# Minibinder variants against prophage minor tail protein Z

The target is prophage minor tail protein Z from Desulfovibrionaceae.

Target sequence: MASVYLQTNTLEVERIAQQFAATKGQVQKASRRAVRKLVRWVQSISLREASRDTGIKRKILKHRLRMSVNGNQFTARVWYGLNAIPLSAMGPKQTKTGVSAGPVDRRHAFIVRHGAKGQVYRRVHRDQRLPLAIQYENIADEFRRILLTDISLRFERMFSKYFEQELRWEVRRAA

Starting binder sequence: MKIKQSVKFRVNKGIVKFERKIEFDDNYSSTLIFSFQQPYDKEKEKEILEEIKETAKKIAKQRLQ

A model of the two together, with the target as the first chain:
């Protein structure tokens, strides 16, 4: 498991608060709502970009994201479970040379079916029937790149945008 | 109102963690934490640390602009 935090531009937050002549209470409420919006943005971008890069459907990938927001402590956490995806979950098809599952072609793999379900295996030793290894597709590099580039480099701009939107709302509703 | 921030990362069996805190005068904070887990690979650990270091440099460069 790995964690990535993104830095916000504290000078930008302070400047926006001064621009609106906002009270501490208004800043706190706007910050809390902005964090919630930012978390949703991170989830949306992560799923979209990871699905594009891996070819794996978003509905499969969404179970690898967990989100928590604690409004009383003004904290939020986005967690990524980057354990490899079993090929059996990726629509596997038997081919002459192996198994095709979504964008992946795994040579020397084969499907063992029990009714409608199947598991994808490969022999650990090519010239022996056993043992078998369940086949997986790694996703960690793609998610890490998305976190370090698409999210990390845009995080402060997105937070400032959401914070300003929420602060404008707070100040206007008090007027 | 004073605003404080920190960047913290630690690598433990493929776990890398950054933390950002925003603190107000009354010690309230807003923290956004991203976490991911990947299989441990000692050679990948160095590569991952370099990626994080390069990202931190890019973020610092953006702030100077």
């Amino acid at each position: 498991m790995a964690s990535v935090y993104l830095q916000t531009n504290t000078l930008e937050v302070e400047r926006i608060a001064q621009q609106f002549a906002a009270t501490k209470g208004q800043v706190q409420k706007a910050s809390r709502r902005a964090v919630r919006k930012l978390v949703r943005w991170v989830q949306s971008i992560s799923l979209r970009e990871a699905s594009r890069d891996t070819g794996i459907k978003r509905k499969i990938l969404k179970h690898r994201l967990r989100m928590s927001v604690n409004g009383n402590q003004f904290t939020a956490r986005v967690w990524y479970g980057l354990n490899a995806i079993p090929l059996s979950a990726m629509g596997p098809k038997q081919t002459k040379t192996g198994v095709s599952a979504g964008p992946v072609d795994r040579r020397h793999a084969f499907i063992v079916r029990h009714g409608a379900k199947g598991q994808v295996y490969r022999r650990v030793h090519r010239d022996q029937r056993l043992p078998l290894a369940i086949q997986y597709e790694n996703i960690a590099d793609e998610f890490r790149r998305i976190l370090l580039t698409d999210i990390s480099l845009r995080f402060e701009r997105m937070f400032s945008k959401y914070f300003e939107q929420e602060l404008r709302w707070e100040v206007r509703r008090a007027a | 109102m004073k605003i404080k921030q920190s960047v913290k990362f630690r690598v433990n069996k493929g776990i890398v963690k950054f933390e950002r805190k925003i603190e107000f005068d009354d010690n309230y904070s807003s923290t956004l934490i991203f976490s991911f887990q990947q299989p441990y690979d000692k050679e990948k650990e160095k590569e991952i640390l370099e990626e994080i270091k390069e990202t931190a440099k890019k973020i610092a460069k953006q702030r100077l602009q």

Every structure and every verdict on binding here comes from prediction, not measurement.

## The third strand, the helix and a loop

The binder's Gln37, in its third strand, makes backbone hydrogen bonds with target Tyr80 and Leu82. Is Gln37→Met predicted to help, hurt or be neutral?

Neutral, so the starting design remains the incumbent, the best so far and the basis of the next variant. Met37 keeps only the bond to Leu82, and binder Phe34 loses contact with target Phe155. Backbone pairing probably depends little on this side chain.

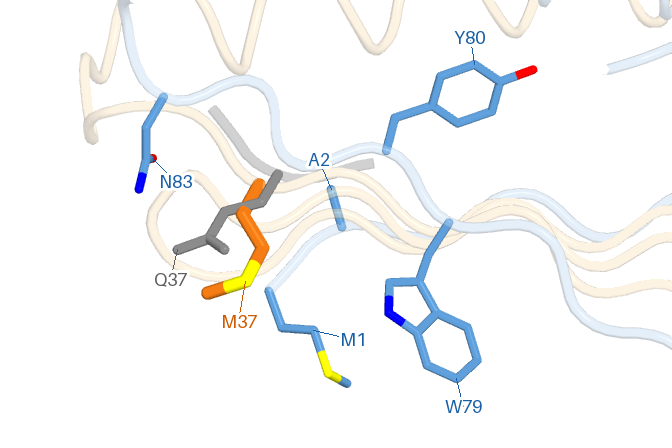
Gln37→Met near target Trp79, Tyr80 and Asn83, with the old side chain gray, the new one orange and target residues blue. Throughout, dashed lines are the polar contacts of just the one model drawn; the text goes by what most predictions agree on, which may be fewer bonds.

In the binder's helix, Gln62 hydrogen-bonds to the backbone of target Leu153. Is any binding benefit expected from Gln62→Val?

No benefit and no harm are predicted, and the incumbent stays. Valine's side chain cannot make that bond and finds no lasting contact, which suggests the bond contributes little.

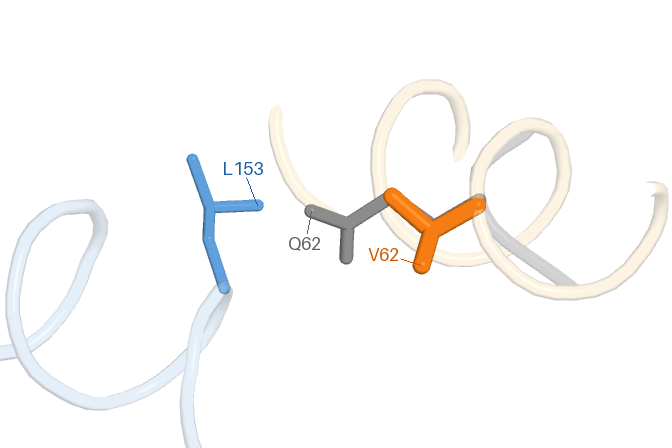
Gln62→Val beside target Leu153.

Lys13 sits in a binder loop without steady contact with the target. Would the modelled binder bind better or worse after Lys13→Glu?

Neither: it should be similar, and the replacement is set aside. Glu13 also lacks a partner, which may be why reversing the charge matters so little. Binder Arg10 and Leu32 gain contacts with target Met1 and Val39, respectively, to no evident advantage.

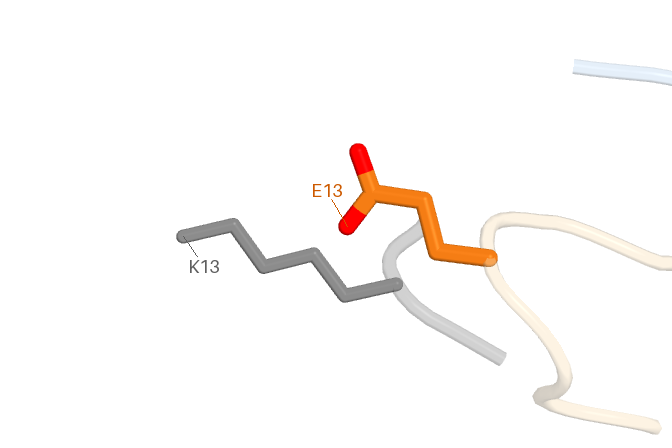
Lys13→Glu, with no target residue near enough to draw.

Ile59, in the binder's helix, rests against target Ser152. Is Ile59→Gln a good or bad idea for predicted binding?

Neither, really. Computed binding holds steady and the incumbent stays. The placement of the more polar Gln59 is uncertain, so contacts cannot explain this apparent tolerance.

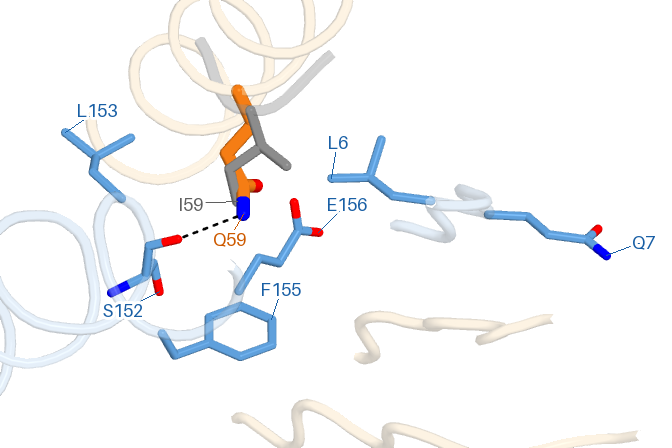
Ile59→Gln among target Leu6, Gln7, Ser152 and Leu153.

## Along the paired strands

The binder's Ser30, early in the third strand, hydrogen-bonds to target Ser31. Should Ser30→Val help, hurt or make no difference?

It helps in the prediction, and this variant becomes the incumbent. Val30 gives up the hydrogen bond and packs against target Val35 and Phe74, a nonpolar patch that probably suits valine better than serine. Elsewhere, binder Arg10 reaches target Ser3, and binder Phe18 reaches target Leu147.

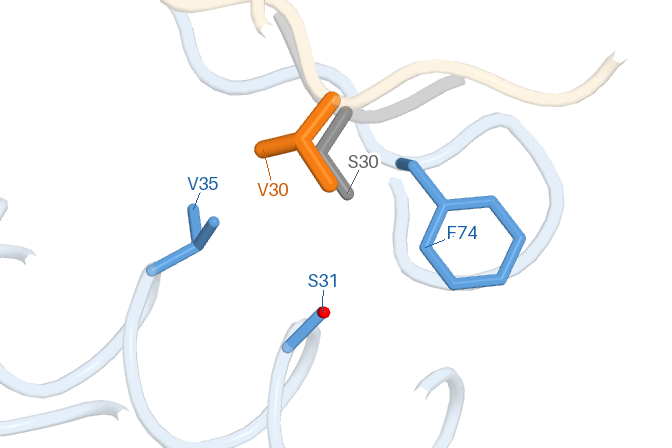
Ser30→Val with target Ser31, Val35 and Phe74.

Further along, binder Ser35 pairs its backbone with target Val78 and Tyr80 and lies against target Trp79. Does Ser35→Thr offer any benefit?

Yes, a predicted benefit, and Thr35 is carried forward. It keeps the same contacts, while binder Gln37 regains a backbone bond to target Tyr80, and binder Gln5 and Phe36 gain contacts with target Thr8 and Phe143, respectively. Threonine branches at its beta carbon and favors extended backbones, so it may steady the strand pairing.

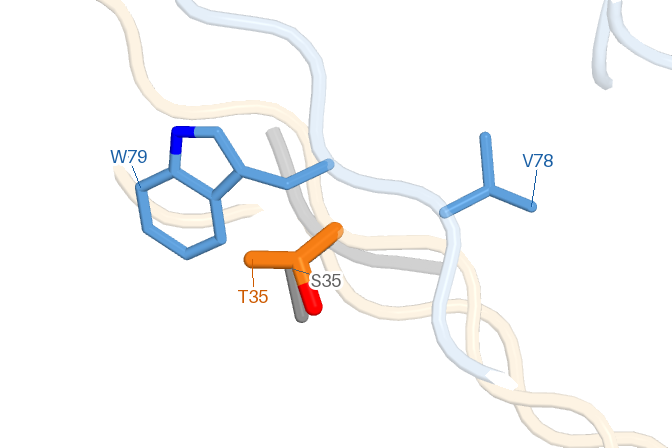
Ser35→Thr beside target Val78 and Trp79.

In the binder's first strand, Phe9 pairs its backbone with target Val4 and packs against target Leu148. Would predicted binding be better or worse after Phe9→Val?

Worse, so Phe9 stays. Val9 preserves the backbone pairing but no longer reaches Leu148, probably leaving a hydrophobic space underfilled. Binder Phe18 and Glu51 now touch that leucine, evidently without compensating, and binder Thr55 loses its hydrogen bond to the leucine's backbone.

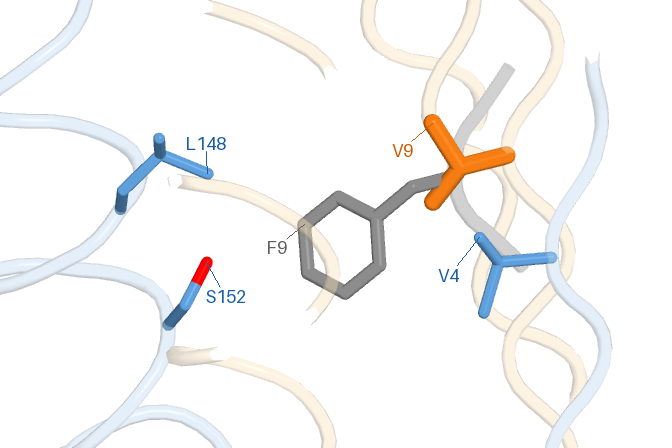
Phe9→Val with target Val4, Leu148 and Ser152.

In the incumbent, Gln37 leans on target Trp79 as well as pairing with target Tyr80 and Leu82. Is Gln37→Val a good idea or a bad one?

Neither: predicted binding is about level, and glutamine stays. Val37 reproduces these contacts, so it seems to offer nothing that glutamine does not already supply.

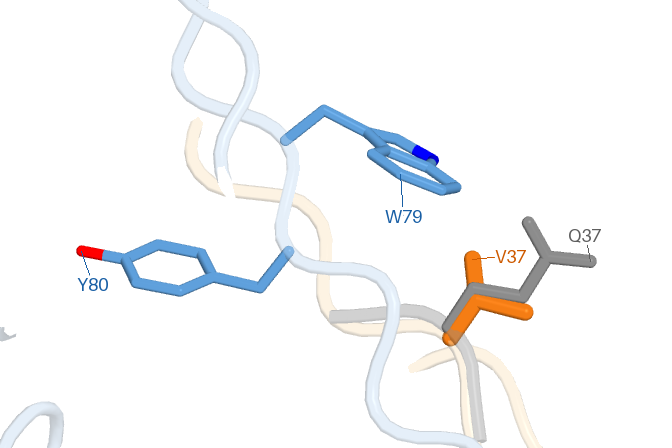
Gln37→Val beside target Trp79 and Tyr80.

## The first and second strands

Phe18, in the binder's second strand, touches target Leu147 and Ser152. Does Phe18→Val rate as helpful, harmful or neutral?

Helpful, by the prediction, and Val18 joins the incumbent. It keeps only the Leu147 contact, and other contacts lapse, including binder Phe34 with target Ile151 and binder Thr55 with target Leu148. The contacts do not explain the gain, though a compact, strand-favoring residue may fit with less crowding.

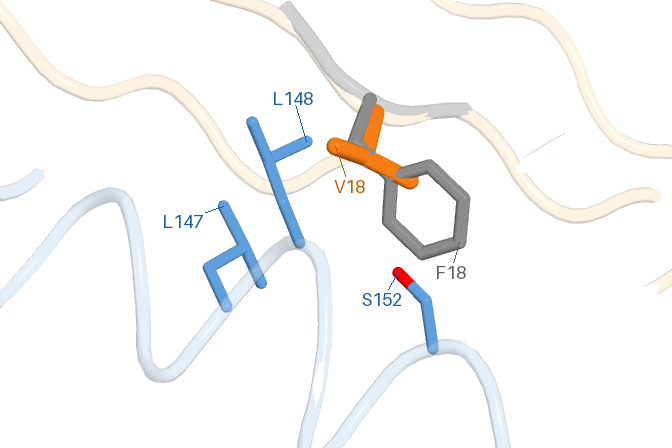
Phe18→Val with target Leu147, Leu148 and Ser152.

Asn12, at the end of the binder's first strand, lies against target Met1. Is there anything to gain from Asn12→Lys?

Neither gain nor harm is predicted, so Asn12 remains. Lys12 touches the same methionine, while binder Phe24 loses target Phe163. This contact at the tip of the target chain seems to accept either polar side chain.

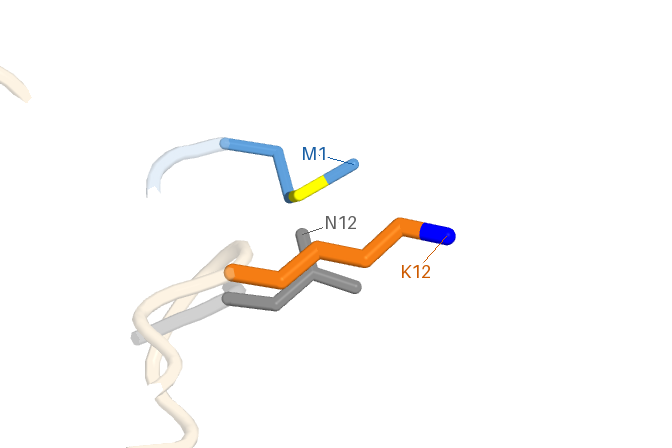
Asn12→Lys beside target Met1.

The binder's Arg20, in the second strand, forms a salt bridge with target Glu156, hydrogen-bonds to the backbone of target Ser152 and packs against target Phe155. Would the binder fare better or worse after Arg20→Phe?

Predicted binding is worse, and Arg20 stays. Phe20 touches Ser152 and Phe155 but can make neither polar interaction. Their loss is the likely cost, and added packing by binder Phe34, Thr55 and Ile59 does not offset it.

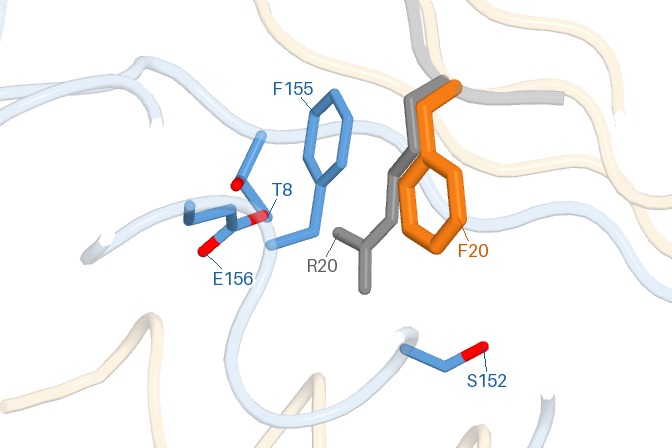
Arg20→Phe among target Thr8, Ser152, Phe155 and Glu156.

## Across the sheet and an adjoining loop

In the third strand, binder Ile33 pairs with the backbone of target Ala76 and Val78 and rests on target Arg77. Is Ile33→Thr a good or bad move?

Neither, as modelled binding hardly shifts, and the incumbent stands. Thr33 loses the Arg77 contact but keeps the pairing, which is probably this position's main contribution.

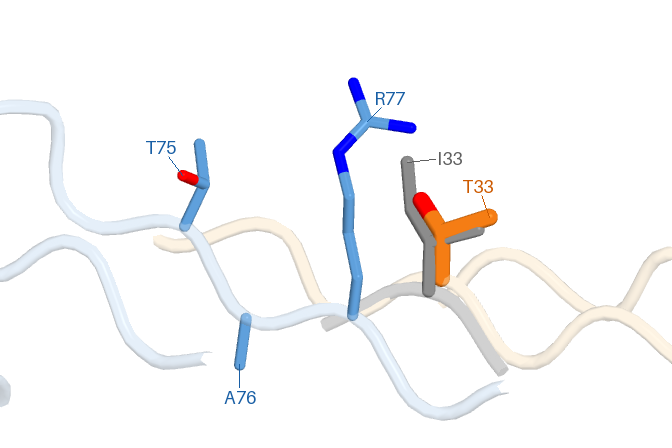
Ile33→Thr alongside target Thr75, Ala76 and Arg77.

Asp26, in a binder loop, has no consistent partner on the target. Does any benefit follow from Asp26→Gln?

None is predicted, nor any penalty, and Asp26 stays. Gln26 is equally unengaged, so the charge here appears unimportant. A new contact between binder Phe24 and target Phe159 brings no evident advantage.

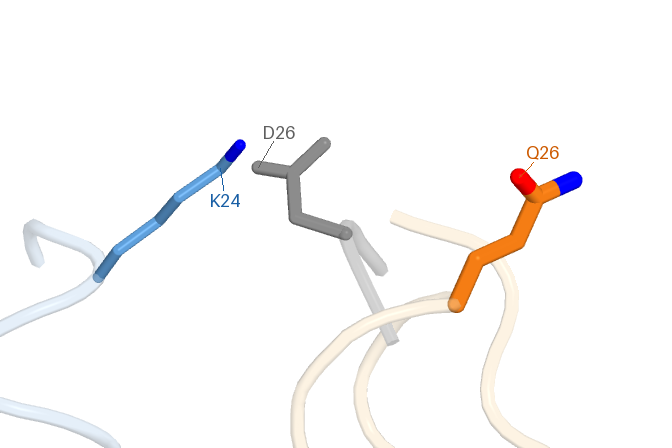
Asp26→Gln near target Lys24.

The incumbent's Phe9 now packs against both target Val4 and Leu148, while still pairing with the valine's backbone. Would modelled binding be better or worse after Phe9→Glu?

Far worse in the prediction, and the incumbent keeps Phe9. Glu9 cannot be placed reliably, so its contacts are unknown. A plausible reason is that the replacement both removes the ring's packing and puts a charge among nonpolar residues, where shedding water is costly.

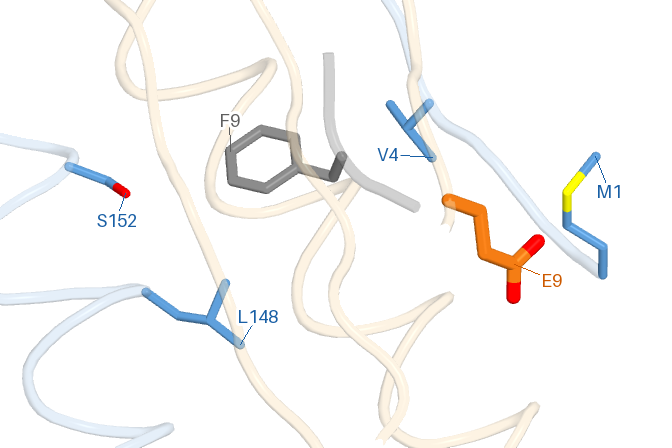
Phe9→Glu laid onto the incumbent's pose, with target Met1, Val4, Leu148 and Ser152.

Binder Gln37 still touches target Trp79 and pairs with target Tyr80 and Leu82. Is the shortening Gln37→Asn a good idea or a bad one?

Neither, since predicted binding holds, and the incumbent is unchanged. Asn37 retains only the Tyr80 bond, and neighboring binder Phe36 and Gln38 lose contact with target Phe143 and Ala140, respectively. As with methionine and valine, this end of the strand appears forgiving.

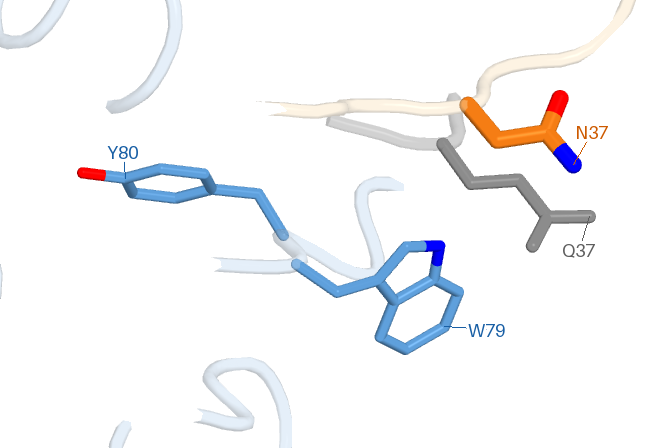
Gln37→Asn beside target Trp79 and Tyr80.

At that strand's other end, binder Tyr28 lies against target Gln28 and hydrogen-bonds to its backbone and to target Ser31. Will Tyr28→Asn help, hurt or be neutral?

It is computed to be neutral, and tyrosine stays. Asn28 still touches target Gln28 but loses the hydrogen bonds. They may be worth little, or new packing by binder Phe24 and Val30 may balance this and other losses.

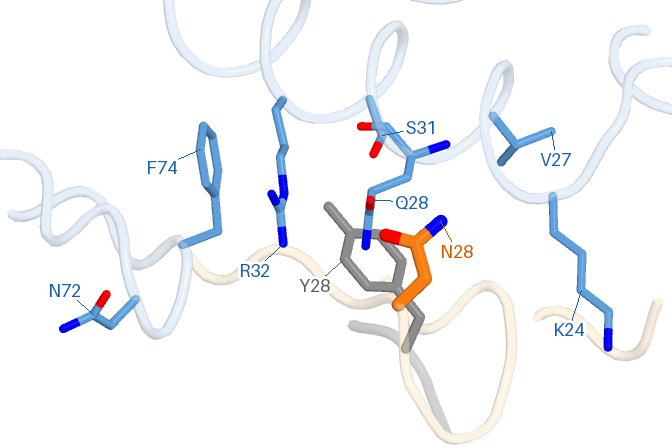
Tyr28→Asn among target Val27, Gln28, Ser31, Arg32 and Phe74.

Lys4, in the binder's first strand, only grazes target Thr10. Is there any advantage in Lys4→His?

The prediction shows no advantage and no harm, so Lys4 remains. His4 is just as peripheral, which probably explains the result, although binder Ile3 gains a backbone hydrogen bond to the same threonine.

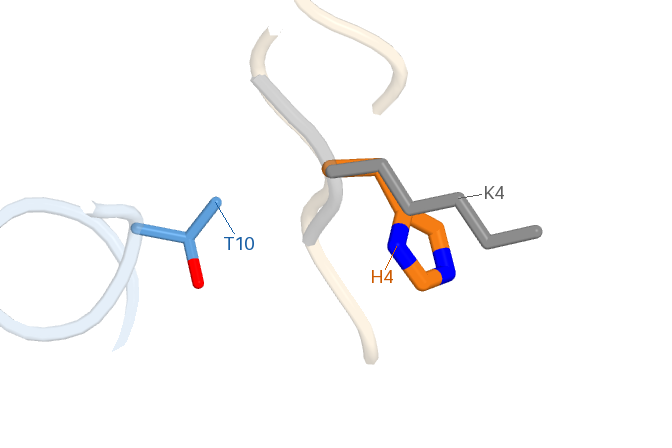
Lys4→His near target Thr10.

In the third strand, binder Phe36 nestles among target Tyr80, Leu82, Phe143 and Arg144. Would the binder be expected to bind better or worse after Phe36→Leu?

Better, as modelled, and this variant becomes the incumbent. Leu36 trades Phe143 for target Leu147 and keeps the other contacts, while binder Arg10 picks up target Ser3. A flexible aliphatic side chain may fit this site more comfortably than a flat ring.

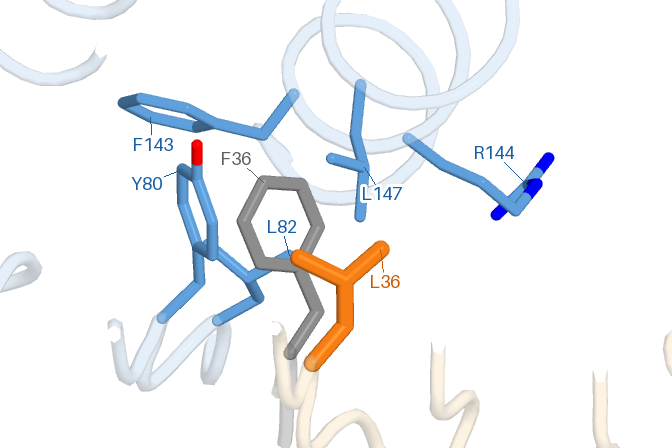
Phe36→Leu among target Tyr80, Leu82, Phe143, Arg144 and Leu147.

## The whole interface

The best design overall carries Ser30→Val, Ser35→Thr, Phe18→Val and Phe36→Leu. It is predicted to bind far better than the start, and its interface is modelled with confidence.

Final binder sequence: MKIKQSVKFRVNKGIVKVERKIEFDDNYSVTLIFTLQQPYDKEKEKEILEEIKETAKKIAKQRLQ

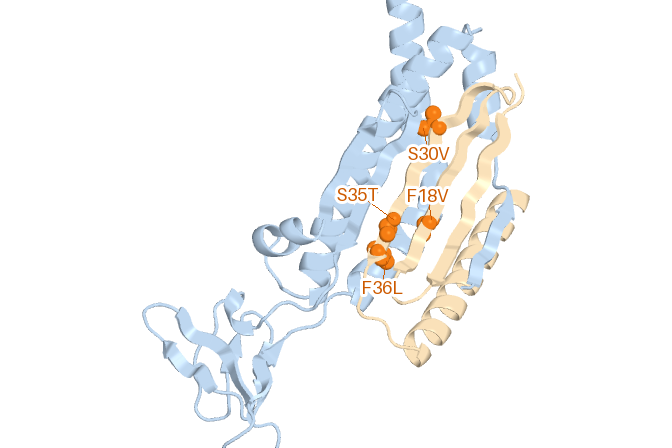
The final complex, with the target pale blue, the binder pale orange and side chains that differ from the start as orange spheres.

The predictions favor a binder that pairs its first strand with the target's Ala2 to Thr8 and its third with the target's Phe74 to Leu82. Nonpolar side chains support that pairing, including binder Leu32 and Phe34, which no variant tests. Among the residues compared, the binder does best with valine at 18 and 30, threonine at 35 and leucine at 36, so the larger side chain is not always preferred.

The predictions also favor keeping the binder's large hydrophobic Phe9 against target Val4 and Leu148, and its positive Arg20 by target Glu156. Binder positions 4, 12, 13, 26, 28, 33, 37 and 62 tolerate the replacements tried, as does 59, with less structural certainty. The changes to avoid in the binder are shrinking position 9, exchanging Arg20 for a nonpolar ring and, above all, placing a negative charge at position 9.